The target is TrpR YerC/YecD from Bacillota.

Target sequence: MGKKIRTEAVDHLFDGILSLKTKEECYLFFEDVCTINELLSLSQRFEVAKMLMDKRTYLDISEKTGASTATISRVNRSLNYGNDGYEMVFQRLEEQKKESKE

Starting antibody Fv, numbered sequentially along each chain: VH: EVQLLESGGGLVQPGGSLRLSCAASGFTFSEYIMSWVRQAPGKGLEWVSSIKPDGNVIYYADSVKGRFTISRDNSKNTLYLQMNSLRAEDTAVYYCARAVDGGNSRMHGMGVWGQGTTVTVSS VL: QAVLTQPASLSASPGASASLTCTLRSGTLSRYISVYWYQQKPGSPPQYLLRYQSDSDKQQGSGVPSRFSGSKDASANAGILLISGLQSEDEADYYCMIRKWLLHVFGGGTKLTVL

Backbone model:
């Protein structure tokens, strides 16, 4: 039985995140909320996920991102067994690239 | 040999309920994403719902969300679909389907299909 | 929201090739989206044929002949099922399917007739 942290406080945080309109606003907010290491760790996992979805090897991913094999394995488990959040986001980012190019 | 056998279909009035079952054999059921897909008479395929191996991640088509509940019992190798508040447009053959690959696969597509069970919603 | 459009019917001669299209009407058929193909004969459940995401990320269904192949046409925003060397047993309904925004969407199906 899994535990999920879906609280009013977490919902409130996501309301705040969803109010942000630009990359600059994201930097301002997340630099206040996160430690440097927390934010860099999130960005590293995001890049690892992208490279895994592009079928890159663990060696390539480690060399490019600096991620440990433990981190790469954890991200891979999320890709396989998680809520498919990476897939959803990367599909949307591809849509945005197409829309801006048009 | 991989087998999926659906049961529980029948005739029901609008607003009624049915529970479908799919008995699985010939593979490690607990490793596969399982899905329900339906086909109305003379119509095409419509995905209904999918459930990941541990039962914690579930997806529904918008047309059934809030009325249908997918579940699985990995100890009995059985997939279920509880259908409530049934409507005429729910009339279809309901297929149980297993994902193409199991284990660490990200592949969500249907690979093995059952024979189907017929649900008729009629006054 | 996603809609996949397939022509309702297609005819081709034995030995010829058939090219079945599956067009995504809204959004982009991106490099992260696999196109799945299914064959259904009258009175039978569908059967998995193949999946195509890219030339380096594709899969043939077990026992499916190599004369069935998948591709994408980016300019048409479409997946393509190519059936070469058509045989009479290829006469069937063919469905495409994608997963977009966490949901599965089937096309309306194409009835292939082999003359």
């Amino acid at each position: 039985m899994g535990k999920k942290i879906r609280t009013e406080a977490v919902d409130h945080l996501f309301d705040g995140i969803l109010s942000l309109k630009t990359k600059e606003e994201c930097y301002l907010f997340f630099e206040d909320v996160c430690t440097i290491n927390e934010l860099l760790s999130l960005s590293q996992r995001f890049e690892v996920a992208k490279m895994l979805m592009d079928k890159r090897t663990y060696l390539d991913i480690s060399e490019k991102t600096g991620a440990s094999t433990a981190t790469i394995s954890r991200v891979n488990r999320s890709l396989n067994y998680g809520n498919d959040g990476y897939e959803m986001v990367f599909q949307r980012l591809e849509e945005q690239k197409k829309e801006s190019k048009e | 040999e991989v087998q999926l056998l659906e049961s529980g279909g029948g005739l029901v009035q609008p607003g009624g309920s049915l529970r479908l079952s799919c008995a699985a054999s010939g593979f490690t059921f607990s490793e596969y994403i399982m899905s329900w897909v339906r086909q109305a008479p003379g119509k095409g395929l419509e995905w209904v719902s999918s459930i990941k191996p541990d039962g914690n991640v579930i997806y529904y088509a918008d047309s059934v969300k809030g009325r249908f509940t997918i579940s699985r019992d990995n100890s009995k190798n059985t997939l279920y679909l509880q259908m409530n508040s049934l409507r005429a447009e729910d009339t279809a053959v309901y297929y149980c389907a297993r994902a193409v690959d199991g284990g660490n696969s990200r592949m969500h597509g249907m690979g093995v299909w059952g024979q189907g069970t017929t649900v008729t919603v009629s006054s | 929201q996603a809609v996949l459009t397939q022509p309702a019917s297609l005819s081709a001669s034995p030995g010829a090739s058939a090219s079945l299209t599956c067009t995504l009407r809204s959004g982009t058929l991106s490099r992260y989206i696999s196109v799945y193909w299914y064959q259904q004969k009258p009175g039978s459940p569908p059967q998995y044929l193949l999946r195509y995401q890219s030339d380096s990320d594709k899969q043939q269904g077990s026992g499916v002949p190599s004369r069935f192949s998948g591709s994408k046409d980016a300019s048409a925003n479409a997946g393509i099922l190519l059936i070469s060397g058509l045989q009479s047993e290829d006469e069937a309904d063919y469905y495409c399917m994608i997963r977009k925004w966490l949901l599965h969407v089937f096309g309306g199906g194409t009835k292939l007739t082999v003359l």

All structures and outcomes here come from computational prediction, and none has been checked by experiment.

## Trial 1: VH Ser105 and His108

VH Ser105 only grazes target Asn80, and VH His108 only grazes target Asp84. What happens when VH S105K + H108E puts charges at both positions?

The variant ranks worse than the start, which remains the incumbent, the best design so far. The model cannot place it confidently, so contacts offer no explanation.

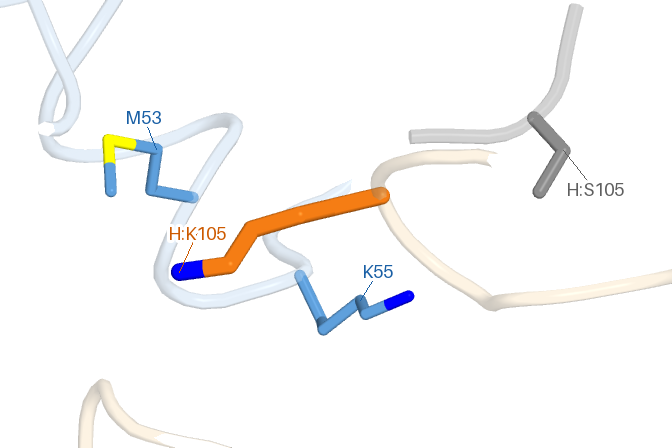
VH S105K near target Met53 and Lys55, laid onto the incumbent's pose, with the old side chain gray, the new one orange and target residues blue. Throughout, dashed lines are the polar contacts of just the one model drawn; only those that persist from model to model count as bonds in the text.

## Trial 2: VH Lys52 and VL Gly27

VH Lys52 forms a salt bridge with target Asp84 and hydrogen-bonds to the backbone of target Gly82, while VL Gly27 brushes target Glu95. How does VH K52Q + VL G27R fare?

It is far less likely to bind, by the model, and has no reliable pose. Glutamine can donate hydrogen bonds but cannot form a salt bridge, a plausible cause, though the bulky arginine may also contribute.

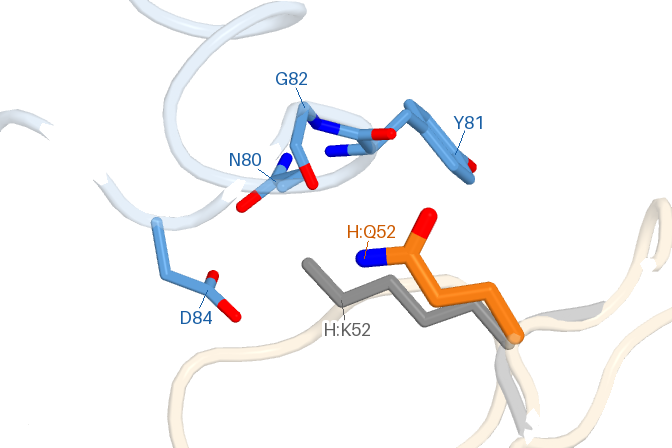
VH K52Q overlaid on the incumbent's pose, with target Asn80, Tyr81, Gly82 and Asp84.

## Trial 3: VH Gly103 and VL Ile33

The backbone of VH Gly103 hydrogen-bonds to target Tyr81, and VL Ile33 rests against target Gln91. What follows from VH G103F + VL I33K?

The modelled interaction gets much weaker, and the arrangement of the complex becomes uncertain. Phenylalanine may prevent a loop shape that glycine allows, or lysine may bring charge where nonpolar packing is needed.

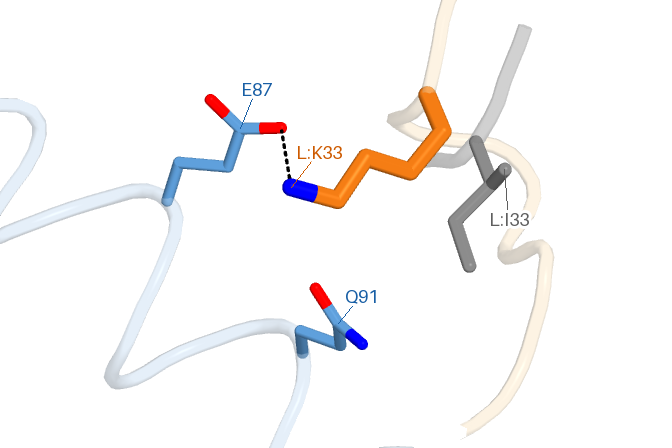
VL I33K beside target Glu87 and Gln91.

## Trial 4: VH Lys52 and VL Ser30

VH K52R + VL S30Y changes the lysine paired with target Asp84 and enlarges a serine lying against target Glu94. What does the model make of this pair?

It is predicted to be strongly deleterious, and no dependable pose emerges. Arginine keeps the charge, but its longer, flatter end may not fit where lysine does. The tyrosine could also be responsible.

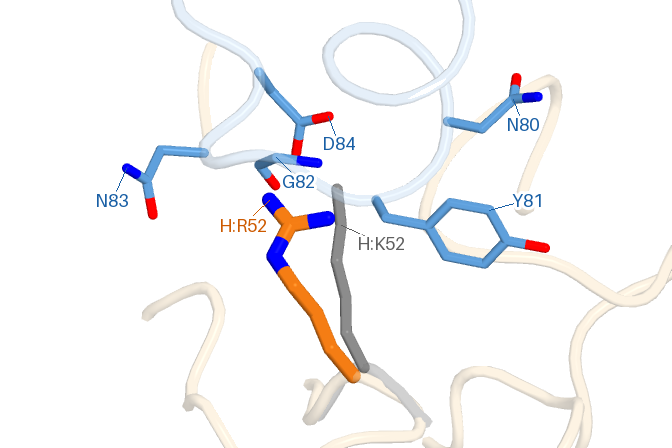
VH K52R superposed on the incumbent's pose, beside the target stretch from Asn80 to Asp84.

## Trial 5: VL Thr28 and Tyr32

VL Tyr32 nestles against target Met53, Phe90 and Glu94 and hydrogen-bonds to target Asp54. VL Thr28 just reaches target Glu95 and Lys98. Where does VL T28N + Y32N rank?

It ranks far worse, with no trustworthy structure to inspect. The ring is the likelier loss, since a small, polar asparagine is a poor partner for methionine and phenylalanine.

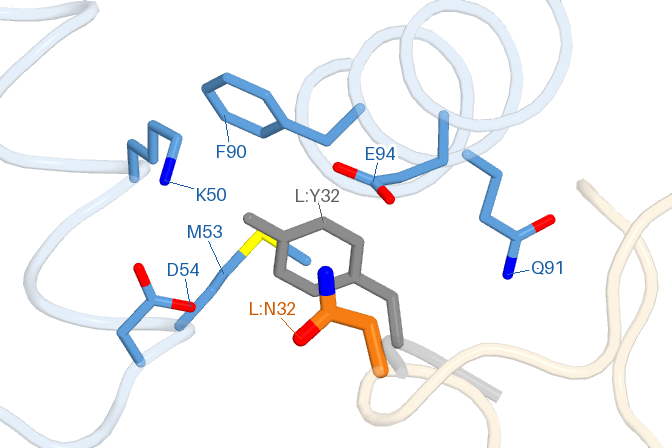
VL Y32N laid onto the incumbent's pose, among target Met53, Asp54, Phe90 and Glu94.

## Trial 6: VL Tyr32 and Ile33

VL Y32F + I33M removes the hydroxyl that bonds to target Asp54 and replaces the isoleucine against target Gln91. What is the effect?

The pair is predicted to be neutral, and the incumbent stays. VL Phe32 loses the hydrogen bond but still covers target Met53, Phe90 and Glu94, while VL Met33 keeps the contact with target Gln91. The ring therefore seems to matter more than its hydroxyl.

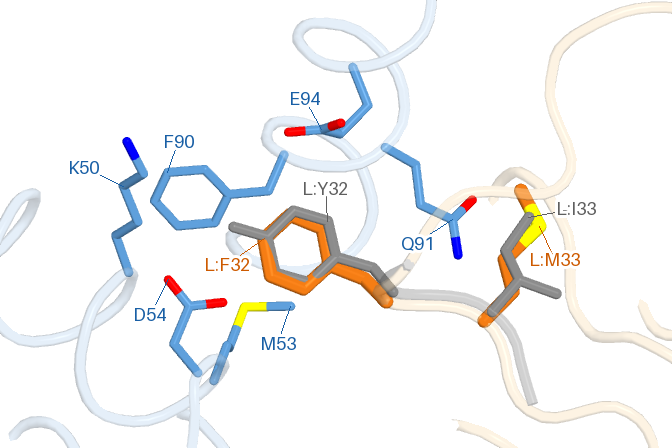
VL Y32F + I33M with target Met53, Asp54, Phe90, Gln91 and Glu94.

## Trial 7: VH Tyr59

In CDR-H2, VH Tyr59 hydrogen-bonds to target Asp84 and the backbone of target Asn83. What does VH Y59A do on its own?

It is predicted to destabilize the complex greatly, leaving no well-defined pose. Here the cost belongs to a single substitution. Alanine presumably lacks both the reach and the polar tip to hold this target loop.

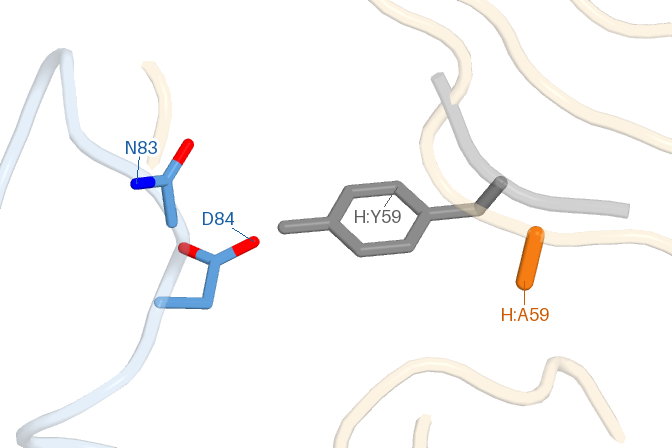
VH Y59A opposite target Asn83 and Asp84.

## Trial 8: VH Lys52 and VL Tyr32

VH K52R + VL Y32F exchanges the lysine at target Gly82 and Asp84, and the tyrosine at target Met53 and Asp54, for close chemical relatives. How does it compare with the incumbent?

The variant ranks far worse and cannot be placed with confidence. VL Y32F is tolerated in trial 6, whereas VH K52R also appears in trial 4, so suspicion falls on the arginine. Positive charge alone is probably not enough there.

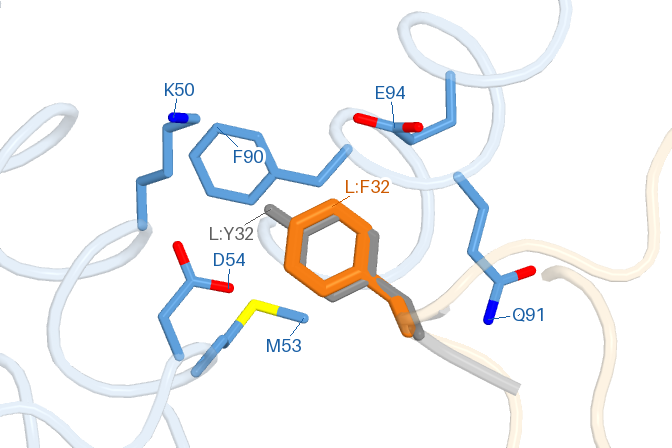
VL Y32F facing target Met53, Asp54, Phe90 and Glu94.

## Trial 9: VH Val57 and VL Thr28

VH Val57 leans on target Asn83, and VL Thr28 skims target Glu95 and Lys98. What comes of VH V57T + VL T28V, which alters polarity at nearly constant size?

The modelled interaction gets weaker, and its geometry is uncertain. A hydroxyl may be unwelcome at the VH packing site, or valine beside the charged target residues, but neither idea is tested separately.

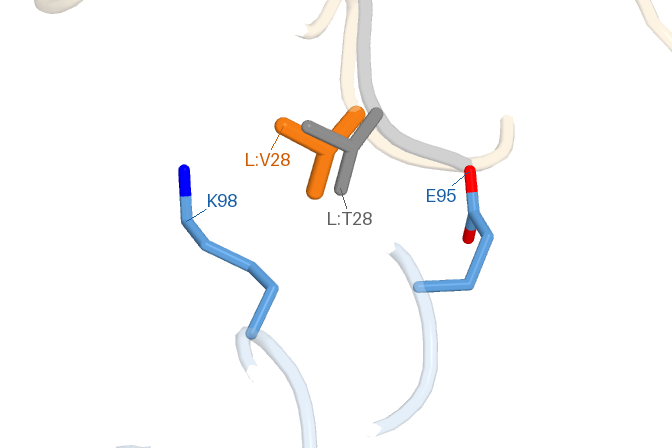
VL T28V overlaid on the incumbent's pose, near target Glu95 and Lys98.

## Trial 10: VH Arg106 and VL Tyr32

VH Arg106 hydrogen-bonds to target Asn76 and Asn80 and lies along target Leu79, close to the like charge of target Lys55. VL Tyr32 covers target Met53 and Phe90. What does VH R106W + VL Y32I bring?

By the model, this variant is less likely to bind, and its pose is unresolved. Any relief of charge repulsion is apparently outweighed by losing arginine's hydrogen bonds, tyrosine's flat ring, or both.

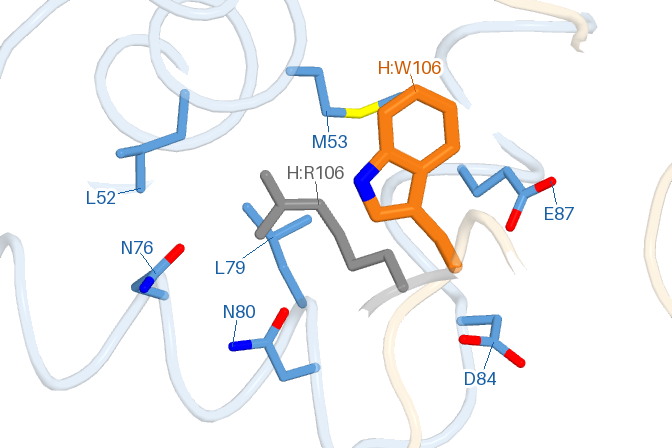
VH R106W superposed on the incumbent's pose, with target Leu52, Asn76, Leu79 and Asn80.

## Trial 11: VH Tyr59 and VL Tyr32

VH Y59T + VL Y32I puts branched side chains in place of the tyrosine at target Asn83 and Asp84 and the one at target Met53 and Phe90. How does the complex respond?

The pair is predicted to destabilize it severely, and the model settles on no reliable arrangement. Threonine has a hydroxyl but is probably too short to deliver it to the target loop, consistent with trial 7. The isoleucine may add to the cost.

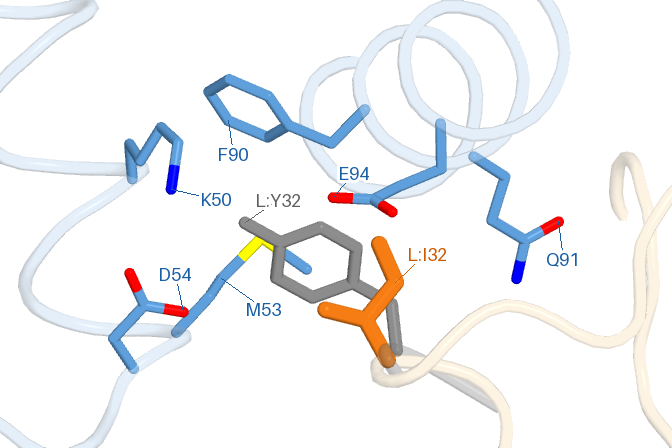
VL Y32I beside target Met53, Asp54, Phe90 and Glu94.

## Trial 12: VH Met107 and VL Trp101

VH Met107 has no lasting contact with the target. VL Trp101 lies against target Arg92, and its backbone hydrogen-bonds to target Gln91. Where does VH M107Y + VL W101Y land?

It ranks better and becomes the incumbent. VH Tyr107 now hydrogen-bonds to target Lys55. VL Tyr101 keeps the tryptophan's contacts, presses against target Gln91 and adds a hydrogen bond to target Glu95. Hydroxyls seem to suit these charged surroundings, though neither substitution can be credited alone.

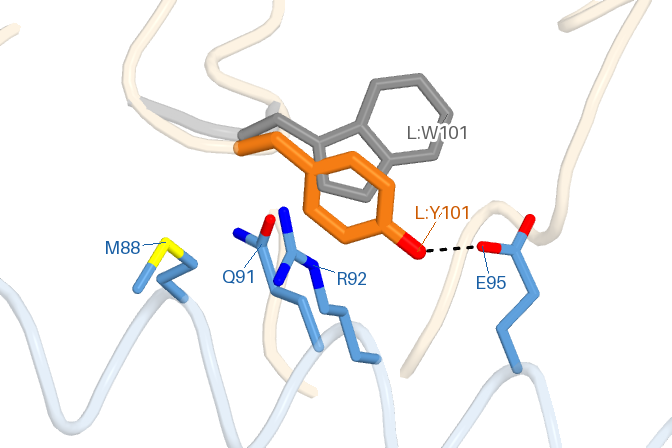
VL W101Y with target Met88, Gln91, Arg92 and Glu95.

## Trial 13: VH Tyr59 and VL Arg99

VL Arg99, in CDR-L3, forms salt bridges with target Asp84 and Glu87 and a backbone hydrogen bond to target Gln91. VH Tyr59 also bonds to target Asp84. What results from VH Y59R + VL R99L?

The combination is predicted to be deleterious. VH Arg59 keeps the bond to the backbone of target Asn83 but misses Asp84, and VL Leu99 merely brushes target Gln91. Contacts also shift along VH CDR-H3. The new arginine apparently cannot replace the old one at the acidic patch.

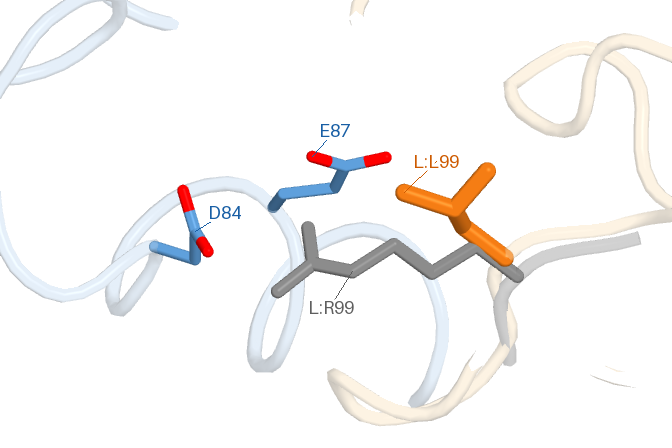
VL R99L opposite target Asp84 and Glu87.

## Trial 14: VL Gly27 and Arg99

VL G27H + R99H replaces the glycine at the edge of target Glu95 and the arginine bridging target Asp84 and Glu87. How do the histidines fare?

The modelled interaction gets much weaker. VL His27 still only grazes target Glu95, and VL His99 makes no consistent contact. Elsewhere, VH Tyr59 loses its bond to target Asn83, and VL Tyr101 its bond to target Glu95. Shorter and mostly uncharged, histidine is probably a poor stand-in for arginine.

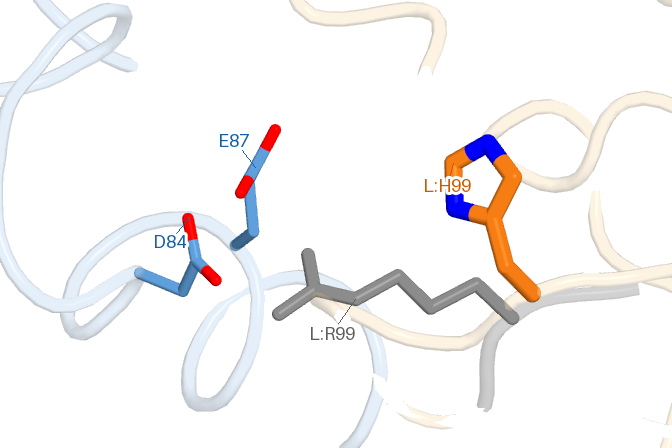
VL R99H near target Asp84 and Glu87.

## Trial 15: VL Tyr101

VL Tyr101 rests on target Gln91 and Arg92 and hydrogen-bonds to target Glu95. What happens when VL Y101D trades the ring for a short acid?

The substitution is predicted to be beneficial and is carried forward. VL Asp101 gives up the ring's contacts for a salt bridge with target Arg92. VL Tyr32 picks up hydrogen bonds to target Asp54 and Gln91, while VH Tyr107 loses its bond to target Lys55. Pairing with the target arginine's charge seems worth more than packing against it.

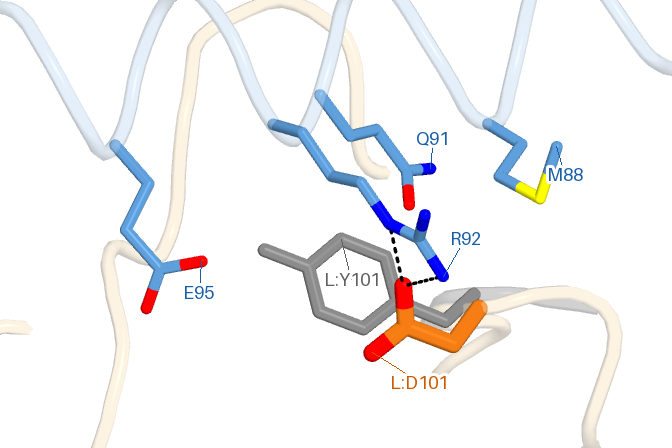
VL Y101D among target Met88, Gln91, Arg92 and Glu95.

## Trial 16: VL Tyr32

VL Tyr32 now covers target Met53, Phe90 and Glu94 and hydrogen-bonds to target Asp54 and, through its backbone, target Gln91. What does VL Y32S do?

The variant ranks worse. VL Ser32 scarcely reaches target Met53 and Gln91, and VH Val57 loses target Asn83, although VH Tyr107 regains target Lys55. This lone substitution supports the inference from trial 6 that the position's value lies in the ring's broad packing surface.

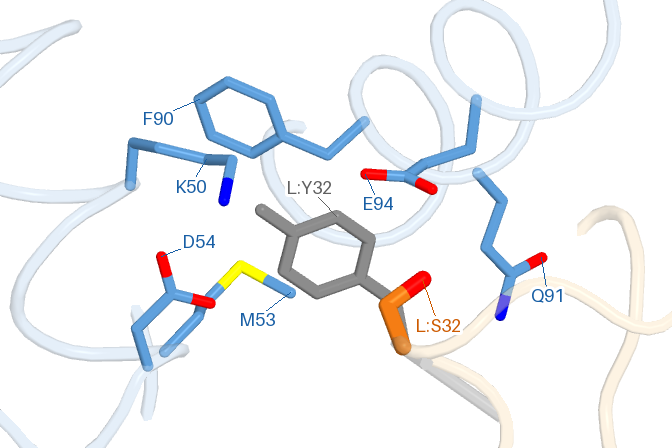
VL Y32S facing target Met53, Asp54, Phe90, Gln91 and Glu94.

## Trial 17: VH Ser105 and VL Leu102

VH Ser105 makes glancing contact with target Asn80, and VL Leu102 sits against target Asp84 and Met88. What is the outcome of VH S105L + VL L102H?

The modelled interaction gets stronger, making this the incumbent. VH Leu105 lies against target Asn80 and Tyr81, with a backbone hydrogen bond to the former. VL His102 retains leucine's packing and bonds to the backbone of target Asn83 and Asp84.

Other hydrogen bonds rearrange. VH Lys52, VH Arg106 and VL Asp101 gain bonds to target Asn80, Leu52 and Gln91 respectively, while VH Gly103 and Asn104 lose theirs to target Tyr81, and VL Tyr32 loses its bond to target Asp54. Added packing and a closer grip on the target backbone may both help, but their shares are unknown.

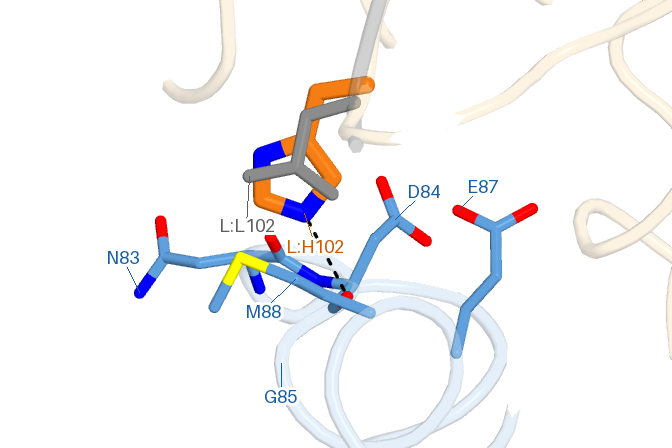
VL L102H with target Asn83, Asp84, Gly85, Glu87 and Met88.

## Trial 18: VH Lys52 and VL Arg99

VH Lys52 bonds to the backbone of target Asn80 and Gly82 and pairs with target Asp84. VL Arg99 pairs with target Asp84 and Glu87. How does VH K52I + VL R99S compare?

It is far less likely to bind, by the model, and yields no credible pose, so the incumbent stands. Neither new side chain is charged, which probably leaves the target's acidic patch without its partners.

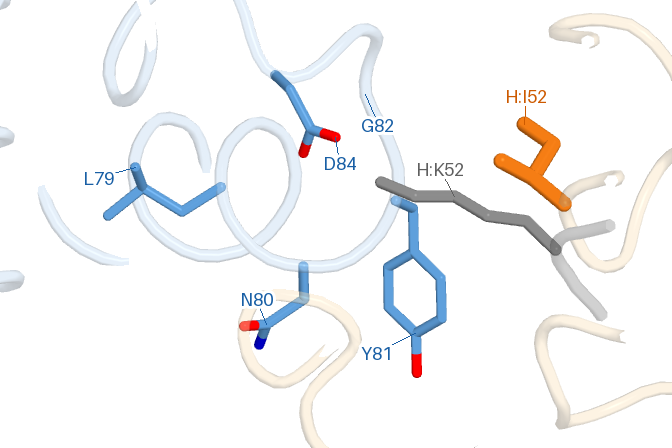
VH K52I beside target Asn80, Tyr81, Gly82 and Asp84.

## What the target wants

The best design is that of trial 17, which ranks far better than the start and has a confidently predicted interface. It carries VH S105L + M107Y and VL W101D + L102H.

Final sequence: VH: EVQLLESGGGLVQPGGSLRLSCAASGFTFSEYIMSWVRQAPGKGLEWVSSIKPDGNVIYYADSVKGRFTISRDNSKNTLYLQMNSLRAEDTAVYYCARAVDGGNLRYHGMGVWGQGTTVTVSS VL: QAVLTQPASLSASPGASASLTCTLRSGTLSRYISVYWYQQKPGSPPQYLLRYQSDSDKQQGSGVPSRFSGSKDASANAGILLISGLQSEDEADYYCMIRKDHLHVFGGGTKLTVL

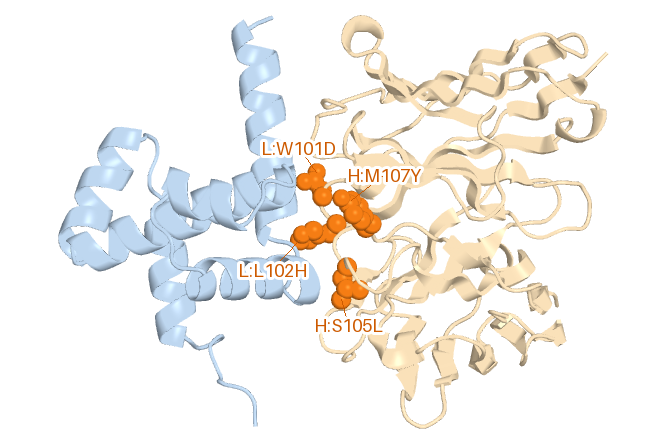
The whole final complex, with the target pale blue, the binder pale orange and side chains that differ from the start as orange spheres.

The predictions favor a binder that surrounds the target loop from Gly82 to Asp84 and the neighboring Glu87 with well-placed charges and hydrogen bonds: lysine at VH 52, tyrosine at VH 59 and arginine at VL 99. Of these, only the tyrosine is tested alone, but every variant that changes any of them ranks worse. Over target Met53 and Phe90, the model prefers an aromatic ring at VL 32, with the hydroxyl apparently optional.

Opposite target Arg92, aspartate at VL 101 is favored over tyrosine. Leucine at VH 105 and histidine at VL 102 are favored as a pair, while the value of VH Tyr107 is uncertain because its hydrogen bond does not persist. The predictions argue against removing the positive charges facing target Asp84 and Glu87, assuming that arginine can replace VH Lys52, or exchanging the rings at VH 59 and VL 32 for small side chains.